Designing a nanobody against a four helix bundle protein

The target is a four helix bundle protein from Cytophagales, possibly one domain of a larger protein.

Target sequence: MDDLEKRLKMFMLRCVKVCRTLPKEYEAQHFAHQLIRSSSSAAANFRAVRRGRSQKEFFAKLSVTLEELDESLFWLETIVFTEIVPERRLKELIDEGYQVLKILSKSRKTVSD

Starting nanobody sequence: DVQLVESGGGLVQPGGSLRLSCAASGDISRVWLMGWYRQAPGKQRELVATINVFGLRNYADSVKGRFTISRDNAKNTVYLQMNSLRPEDTAVYYCNAKAATRGGSDEDYWGQGTLVTVSS

Predicted complex (target, then binder):
């Protein structure tokens, strides 16, 4: 559990580092803005999951975390698809994001049941 | 690759207690669920208890109130505290870890099993 909060925070930081290296062109800066917003939102909402006081709040914050993490993966993949950054540079980050997404998604499902 | 090593099995009298341990090692970053299953002679393997990454615990009806699953994240170890043991609890107990994949299916990892015998 503690490792997942740290992993999401580090995921956000790695997304920020990626954005710092993107070209100044319009589309790259648009994707960068979106990636920073969604990855920071995922990390912040997951931190709130740990500190929620009700099952309803826990589930709601976890659901937001999953939505924002999934969106972050979309923006990372878009950066690769548009050839702004080669796949090899983002592969590990994307893989980490998917690992965390799957773990949280499966674990949320066991809570809702 | 996830390796699971169980310990703590043995012979105990009815009403007694045992604590099973399952140490996990290897690539545990994908593990989202850990648990204990058991298989008695002539029976199918059955779920005993699970614990997920949020610490949510589930138990089989036959062990509720008597068994407690717990986890030490620093040691990557899951425990099964078994109290008020009955002859019906006699089985080989297996540790299980479910690891998420990019596909739809989980990967299941199993320990070698540890024998628990509850007998006079």

The site is mostly helical. It includes the target's M1, L4 and R7, a hydrophobic group comprising F46, F58 and L62, and the stretch from D95 to V111. Numbering runs sequentially along each chain and follows no antibody scheme. Every structure and binding effect here is computed, and none is measured. Each step alters the nanobody, or binder, and is compared with the incumbent, the best design so far.

Q: What does I to L at position 28, in CDR1, do to predicted affinity?

A: It rises. Neither side chain makes lasting contact with the target, so the contacts leave the gain unexplained. L28 is carried forward.

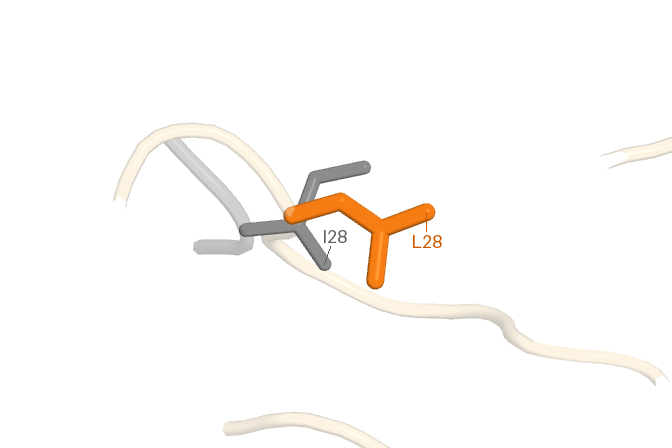
I to L at position 28 has no target residue near enough to draw; close-ups show old side chains in gray, new ones in orange and target residues in blue. These views use one predicted model apiece and draw its polar contacts as dashes; the text counts only contacts that most of the models share.

Q: Should V to L at position 53, in CDR2, bind worse than the incumbent?

A: Yes, it is predicted to bind worse. V53 rests against the target's M1, L4 and I103, while the variant has no reliable docked position. Leucine is just as hydrophobic but longer, and may fit poorly in these surroundings. V53 stays.

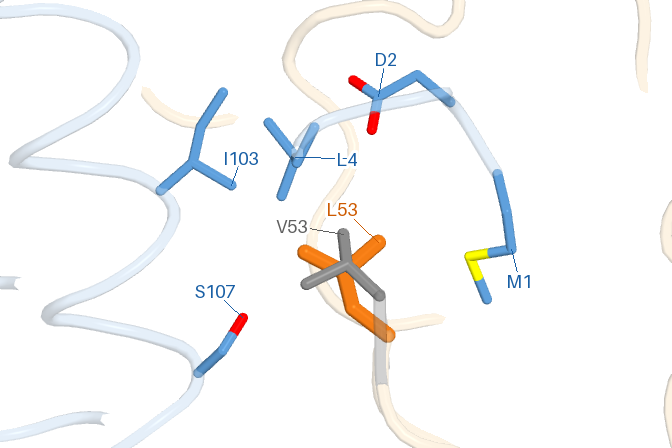
V to L at position 53 is shown with target residues M1, L4, I103 and S107.

Q: Does F to G at position 54, in CDR2, make the binder less sticky?

A: Yes, far less, by prediction. F54 nestles among the target's F46, F58, L62, L104 and S107. Glycine has no side chain to fill that largely greasy space, which probably explains why no convincing complex emerges. F54 stays.

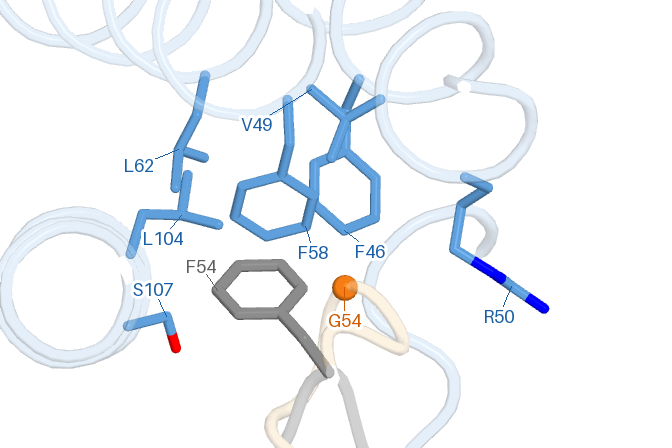
F to G at position 54 appears beside target residues F46, F58, L62 and L104.

Q: How does F to Q at position 54 affect affinity?

A: Predicted affinity falls sharply, and again the binder cannot be placed with confidence. Glutamine has some bulk, but its polar amide is a poor partner for the target's F46, F58 and L62. Together with glycine, it suggests that this pocket needs both volume and hydrophobicity. The incumbent stands.

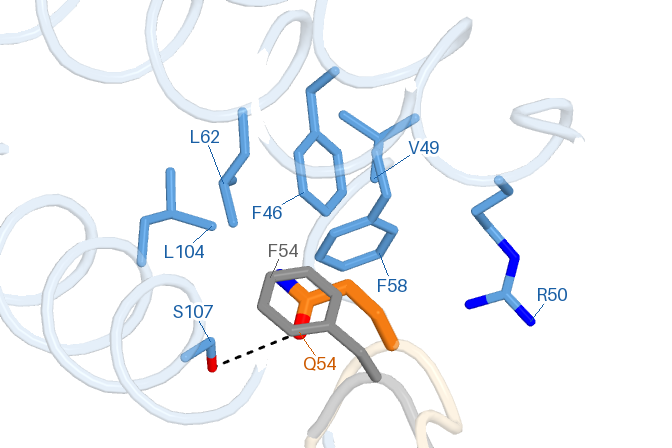
F to Q at position 54 is drawn with target residues F46, F58, L62 and L104.

Q: Would V to M at position 53 bind worse than the incumbent?

A: Yes, much worse in the prediction. Valine's fit against the target's M1, L4 and I103 gives way to an uncertain arrangement. Methionine is long and flexible, and greasiness alone seems insufficient here. The change is dropped.

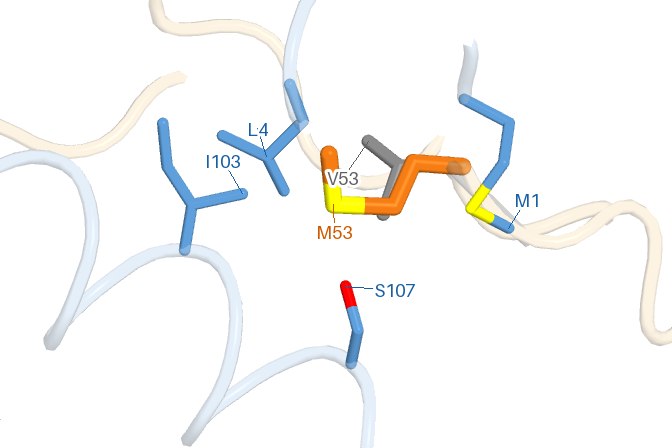
V to M at position 53 is shown near target residues M1, L4 and I103.

Q: Is the binder less sticky with W to Y at position 32, K to E at position 98 and E to I at position 107?

A: Yes, it is expected to be less sticky. W32, in CDR1, lies against the target's I103, K106, S107 and T110, whereas the binder's K98 and E107, in CDR3, have no persistent target partners. The variant docks unreliably, and with a ring and two charges altered together, we cannot assign blame. None of the changes is kept.

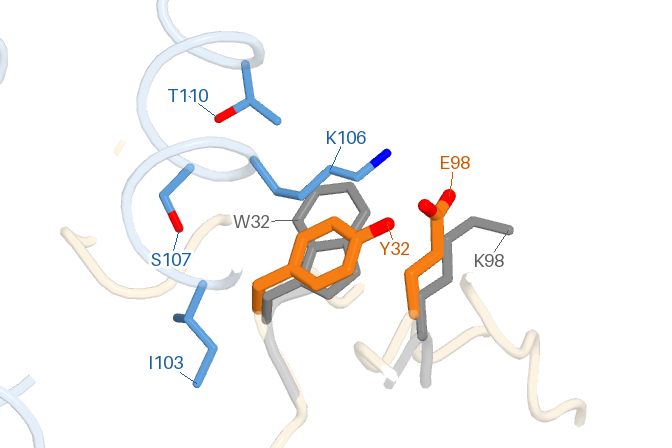
W to Y at position 32 and K to E at position 98 appear with target residues I103, K106, S107 and T110.

Q: What is the effect of N to S at position 52, in CDR2?

A: Computed affinity drops steeply. N52 hydrogen bonds to the target's T110 and to the backbone of its S107. Serine is polar too, but probably too short to bridge them, and no dependable binding geometry is found. N52 stays.

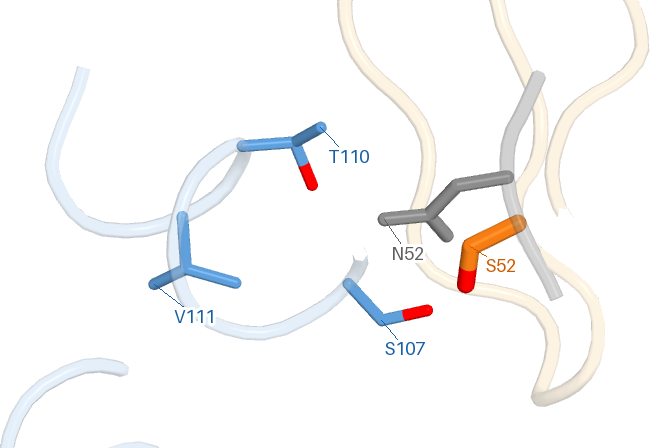
N to S at position 52 is drawn with target residues S107, T110 and V111.

Q: Should W to H at position 32 bind worse than the incumbent?

A: No, predicted binding is about the same. The smaller ring keeps the target's I103 and K106 but gives up S107 and T110, and the binder's G103 loses a backbone hydrogen bond to the target's K102. The full bulk of tryptophan appears dispensable, but with no clear gain the incumbent stands.

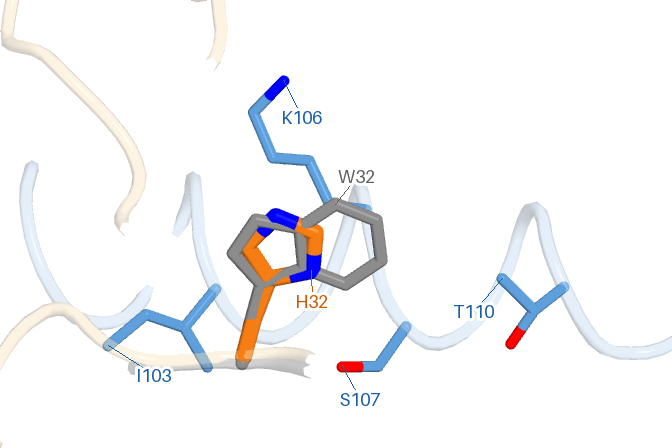
W to H at position 32 is shown with target residues I103, K106, S107 and T110.

Q: Do S to Y at position 29, N to K at position 52 and T to V at position 101 make the binder less sticky?

A: Yes, far less sticky as modelled, with no trustworthy pose. In the incumbent, the backbones of S29 in CDR1 and T101 in CDR3 hydrogen bond to the target's R7 and K102, respectively. Lysine cannot copy the amide bonding of N52 to the target's S107 and T110, making it a plausible culprit, though its effect is not isolated. All three changes are discarded.

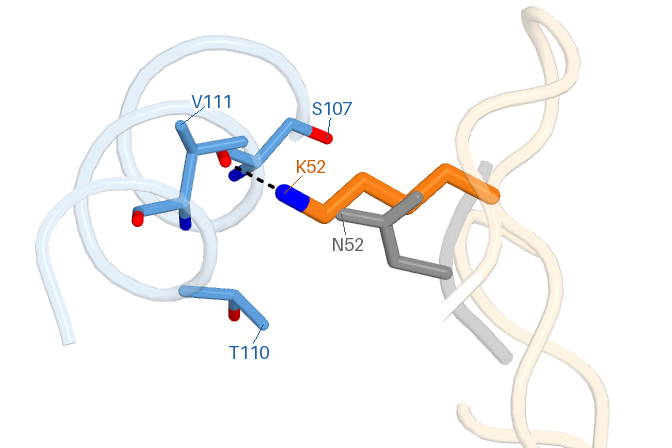
N to K at position 52 appears beside target residues S107, T110 and V111.

Q: What happens to affinity with R to A at position 30, W to Y at position 32 and V to L at position 53?

A: Predicted affinity rises greatly. In CDR1, R30 leaned on the target's Q99, while A30 only grazes Q99 and I103. Y32 lets go of the target's I103 but keeps K106, S107 and T110. L53 keeps the target's L4 and trades M1 and I103 for S107. Both Y32 and L53 now hydrogen bond to that serine through their backbones.

Elsewhere, the binder's F54 reaches the target's M1, and its A100 gains a backbone hydrogen bond to Q99 and packing against K102. The binder's R102 loses its backbone bond to that lysine. L53 was unfavorable alone, and Y32 was part of an unfavorable set, so the combination seems to matter, perhaps by letting the loops settle differently against the helix. All three changes are carried forward.

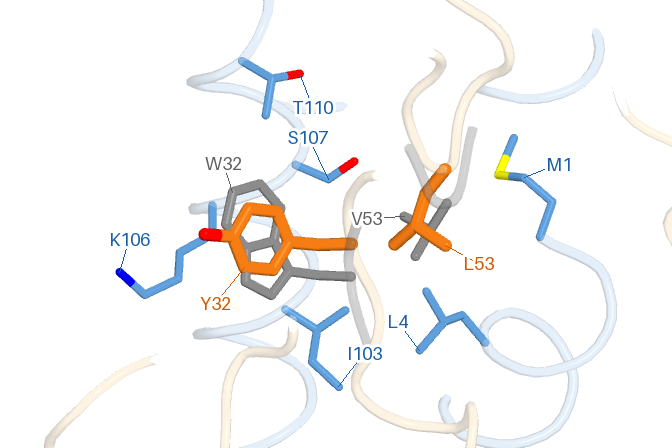
W to Y at position 32 and V to L at position 53 are shown with target residues L4, I103, K106, S107 and T110.

Q: Would Y to W at position 32, L to I at position 53 and F to V at position 54 bind worse than the incumbent?

A: Yes, the prediction is far worse, and the docking becomes uncertain. The changes disturb both residues bonded to the target's S107 and shrink the side chain lodged among its F46, F58 and L62. An underfilled pocket would fit the earlier results at position 54, but the other changes may contribute. The incumbent stands.

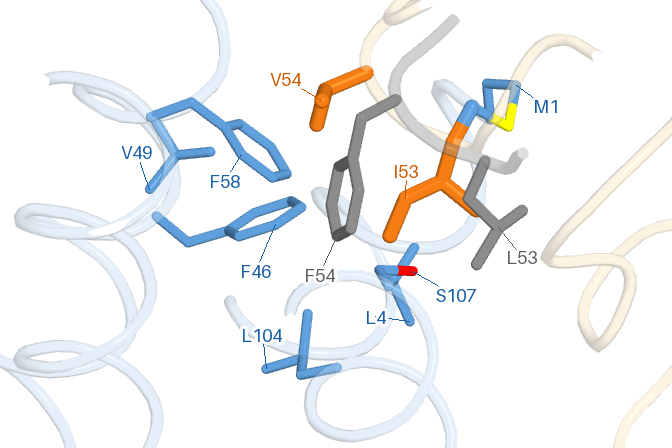
F to V at position 54 and L to I at position 53 appear with target residues L4, F46, F58, L104 and S107.

Q: Does R to T at position 57, in CDR2, make the binder less sticky?

A: No, it is predicted to be stickier. R57 has no regular contact with the target, and T57 merely brushes its V111. So faint a touch explains little, though shedding a positive charge may help near a lysine-rich helix. T57 joins the incumbent.

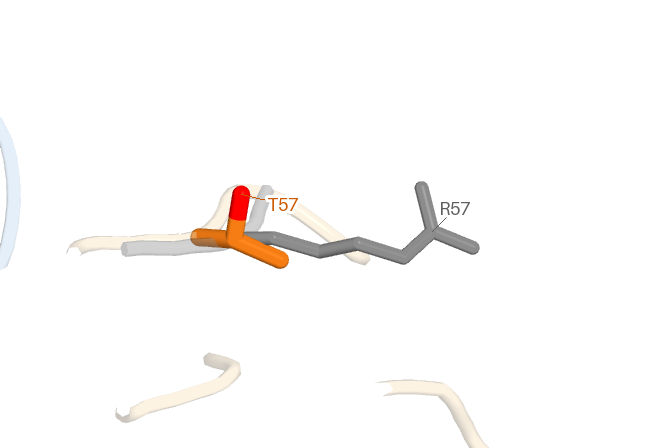
R to T at position 57 is shown, with no target residue close enough to be drawn.

Q: How does affinity respond to N to Y at position 58, T to Q at position 101 and D to Y at position 106?

A: It falls heavily in the computation, and no credible complex forms. In the incumbent, N58 in CDR2 hydrogen bonds to the backbone of the target's T110, and the backbone of T101 bonds to the target's K102. D106, in CDR3, forms a salt bridge with the target's K106, which neutral tyrosine cannot supply. That may matter, but the effects cannot be separated here. None of the changes is kept.

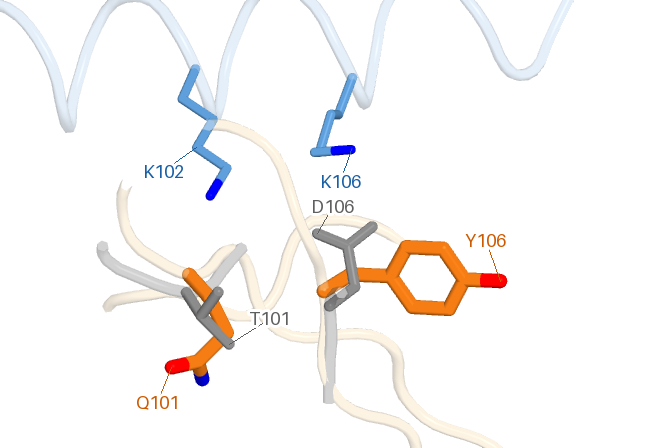
D to Y at position 106 and T to Q at position 101 are laid onto the earlier design's pose, beside target residues K102 and K106.

Q: Should Y to W at position 32, L to F at position 53 and F to H at position 54 bind worse than the incumbent?

A: Yes, it is expected to bind much worse. The binder leaves the surface around the target's S107 and the F46 pocket for a different pose. W32 meets the target's T21, V85, P86 and R89, F53 lies on E83, V85 and P86, and H54 hydrogen bonds to E83. These new contacts apparently do not make up for the old ones, and no single change can be blamed. The incumbent stands.

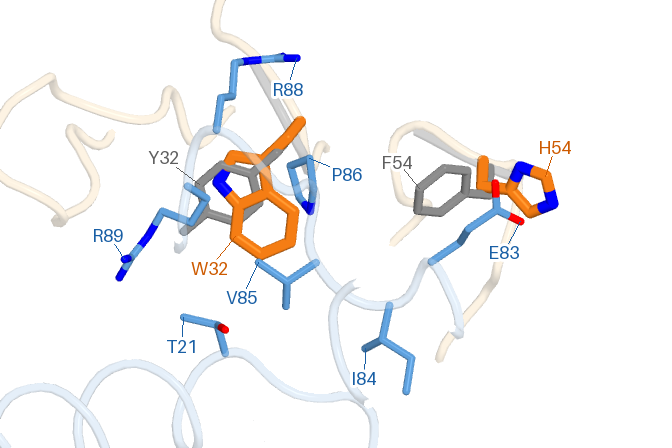
Y to W at position 32 and F to H at position 54 are shown with the old binder laid onto the new pose, near target residues T21, E83, V85, P86 and R89.

Q: Is the binder less sticky with Y to R at position 32?

A: Yes, the modelled loss is large, and the binder finds no secure placement. Y32 covers the target's K106, S107 and T110. Tryptophan and histidine were both accommodated here in an earlier design, so the trouble probably lies in replacing an aromatic ring with a flexible positive side chain next to a lysine. Y32 stays.

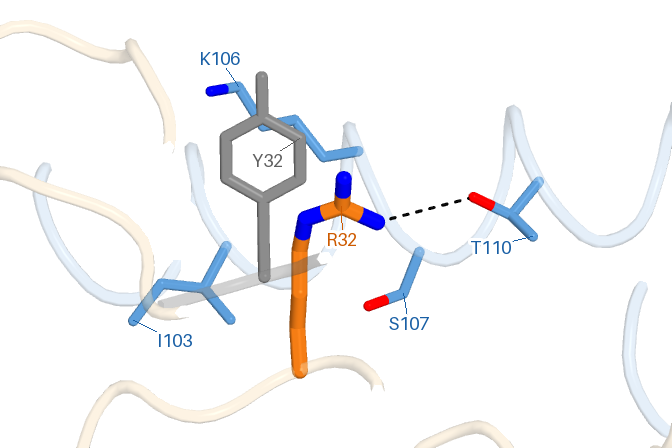
Y to R at position 32 is drawn with target residues I103, K106, S107 and T110.

Q: What does N to H at position 52 do to affinity?

A: Predicted affinity drops sharply, leaving the pose in doubt. Histidine can form hydrogen bonds, but its ring may not reproduce asparagine's links to the target's T110 and S107 backbone. Alongside serine and lysine, it suggests that this spot needs a particular reach and geometry. N52 stays.

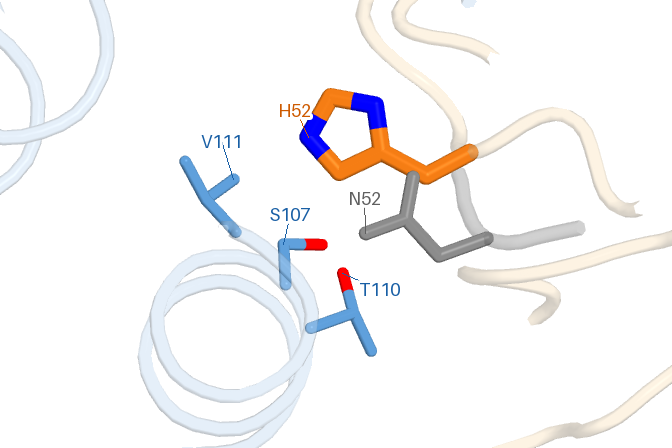
N to H at position 52 appears with target residues S107, T110 and V111.

Q: Would L to T at position 56, in CDR2, bind worse than the incumbent?

A: Yes, far worse by prediction. L56 presses against the target's F58 and V111, while the shorter, more polar threonine holds neither. The binder's Y32 and N52 also lose their hold on the target's S107, although L53 picks up the target's M1 and F54 its V49. The leucine probably helps seat the whole loop, and it stays.

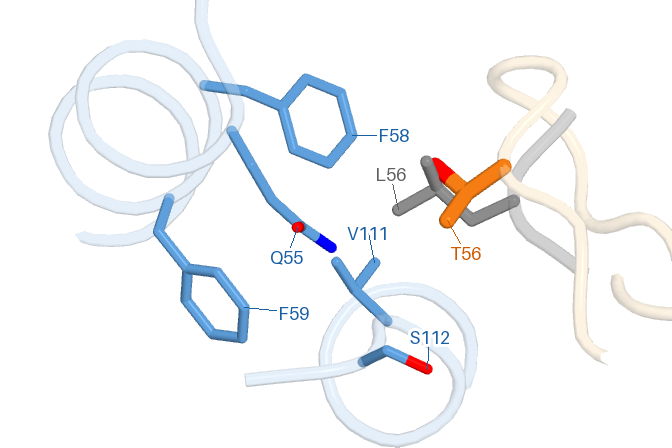
L to T at position 56 is shown with target residues F58, F59 and V111.

Q: Does D to Q at position 106 make the binder less sticky?

A: Yes, the computed loss is large. Aspartate packs against the target's K106 and forms a salt bridge with it, whereas neutral glutamine hardly reaches it. The binder's Y32 and N52 again lose the target's S107. Its R102 and G104 gain backbone hydrogen bonds to the target's K102 and K106, respectively, and F54 gains the target's V49, but these seem poor compensation for the charge pair. D106 stays.

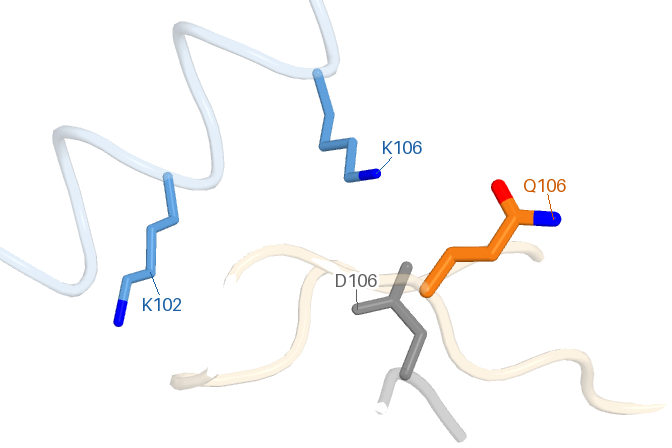
D to Q at position 106 is drawn with target residues K102 and K106.

The best design overall carries I to L at position 28, R to A at position 30, W to Y at position 32, V to L at position 53 and R to T at position 57. It is predicted to bind far better than the start, with a confidently modelled interface.

Final sequence: DVQLVESGGGLVQPGGSLRLSCAASGDLSAVYLMGWYRQAPGKQRELVATINLFGLTNYADSVKGRFTISRDNAKNTVYLQMNSLRPEDTAVYYCNAKAATRGGSDEDYWGQGTLVTVSS

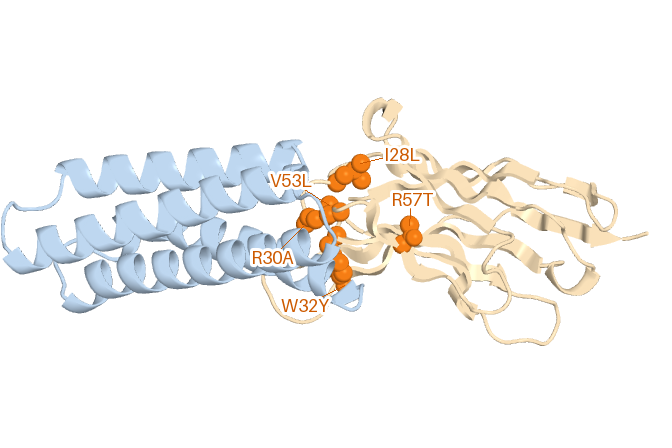
The whole final complex shows the target in pale blue, the binder in pale orange and the side chains that differ from the start as orange spheres.

What does this target want from a binder? The predictions favor a hydrophobic anchor in CDR2, with phenylalanine at position 54 among the target's F46, F58, L62 and L104, and leucine at position 56 against its F58 and V111. They also favor precise polar partners along the target's last helix: asparagine at position 52 for S107 and T110, and a negative aspartate at position 106 for K106.

Position 32 suits an aromatic ring, and the best predicted arrangement combines tyrosine there with A30 and L53, although L53 alone is unfavorable. L28 and T57 help despite little or no direct contact. The predictions argue against smaller or polar side chains at positions 54 and 56, replacing N52, methionine at position 53, arginine at position 32, and removing the charge at position 106.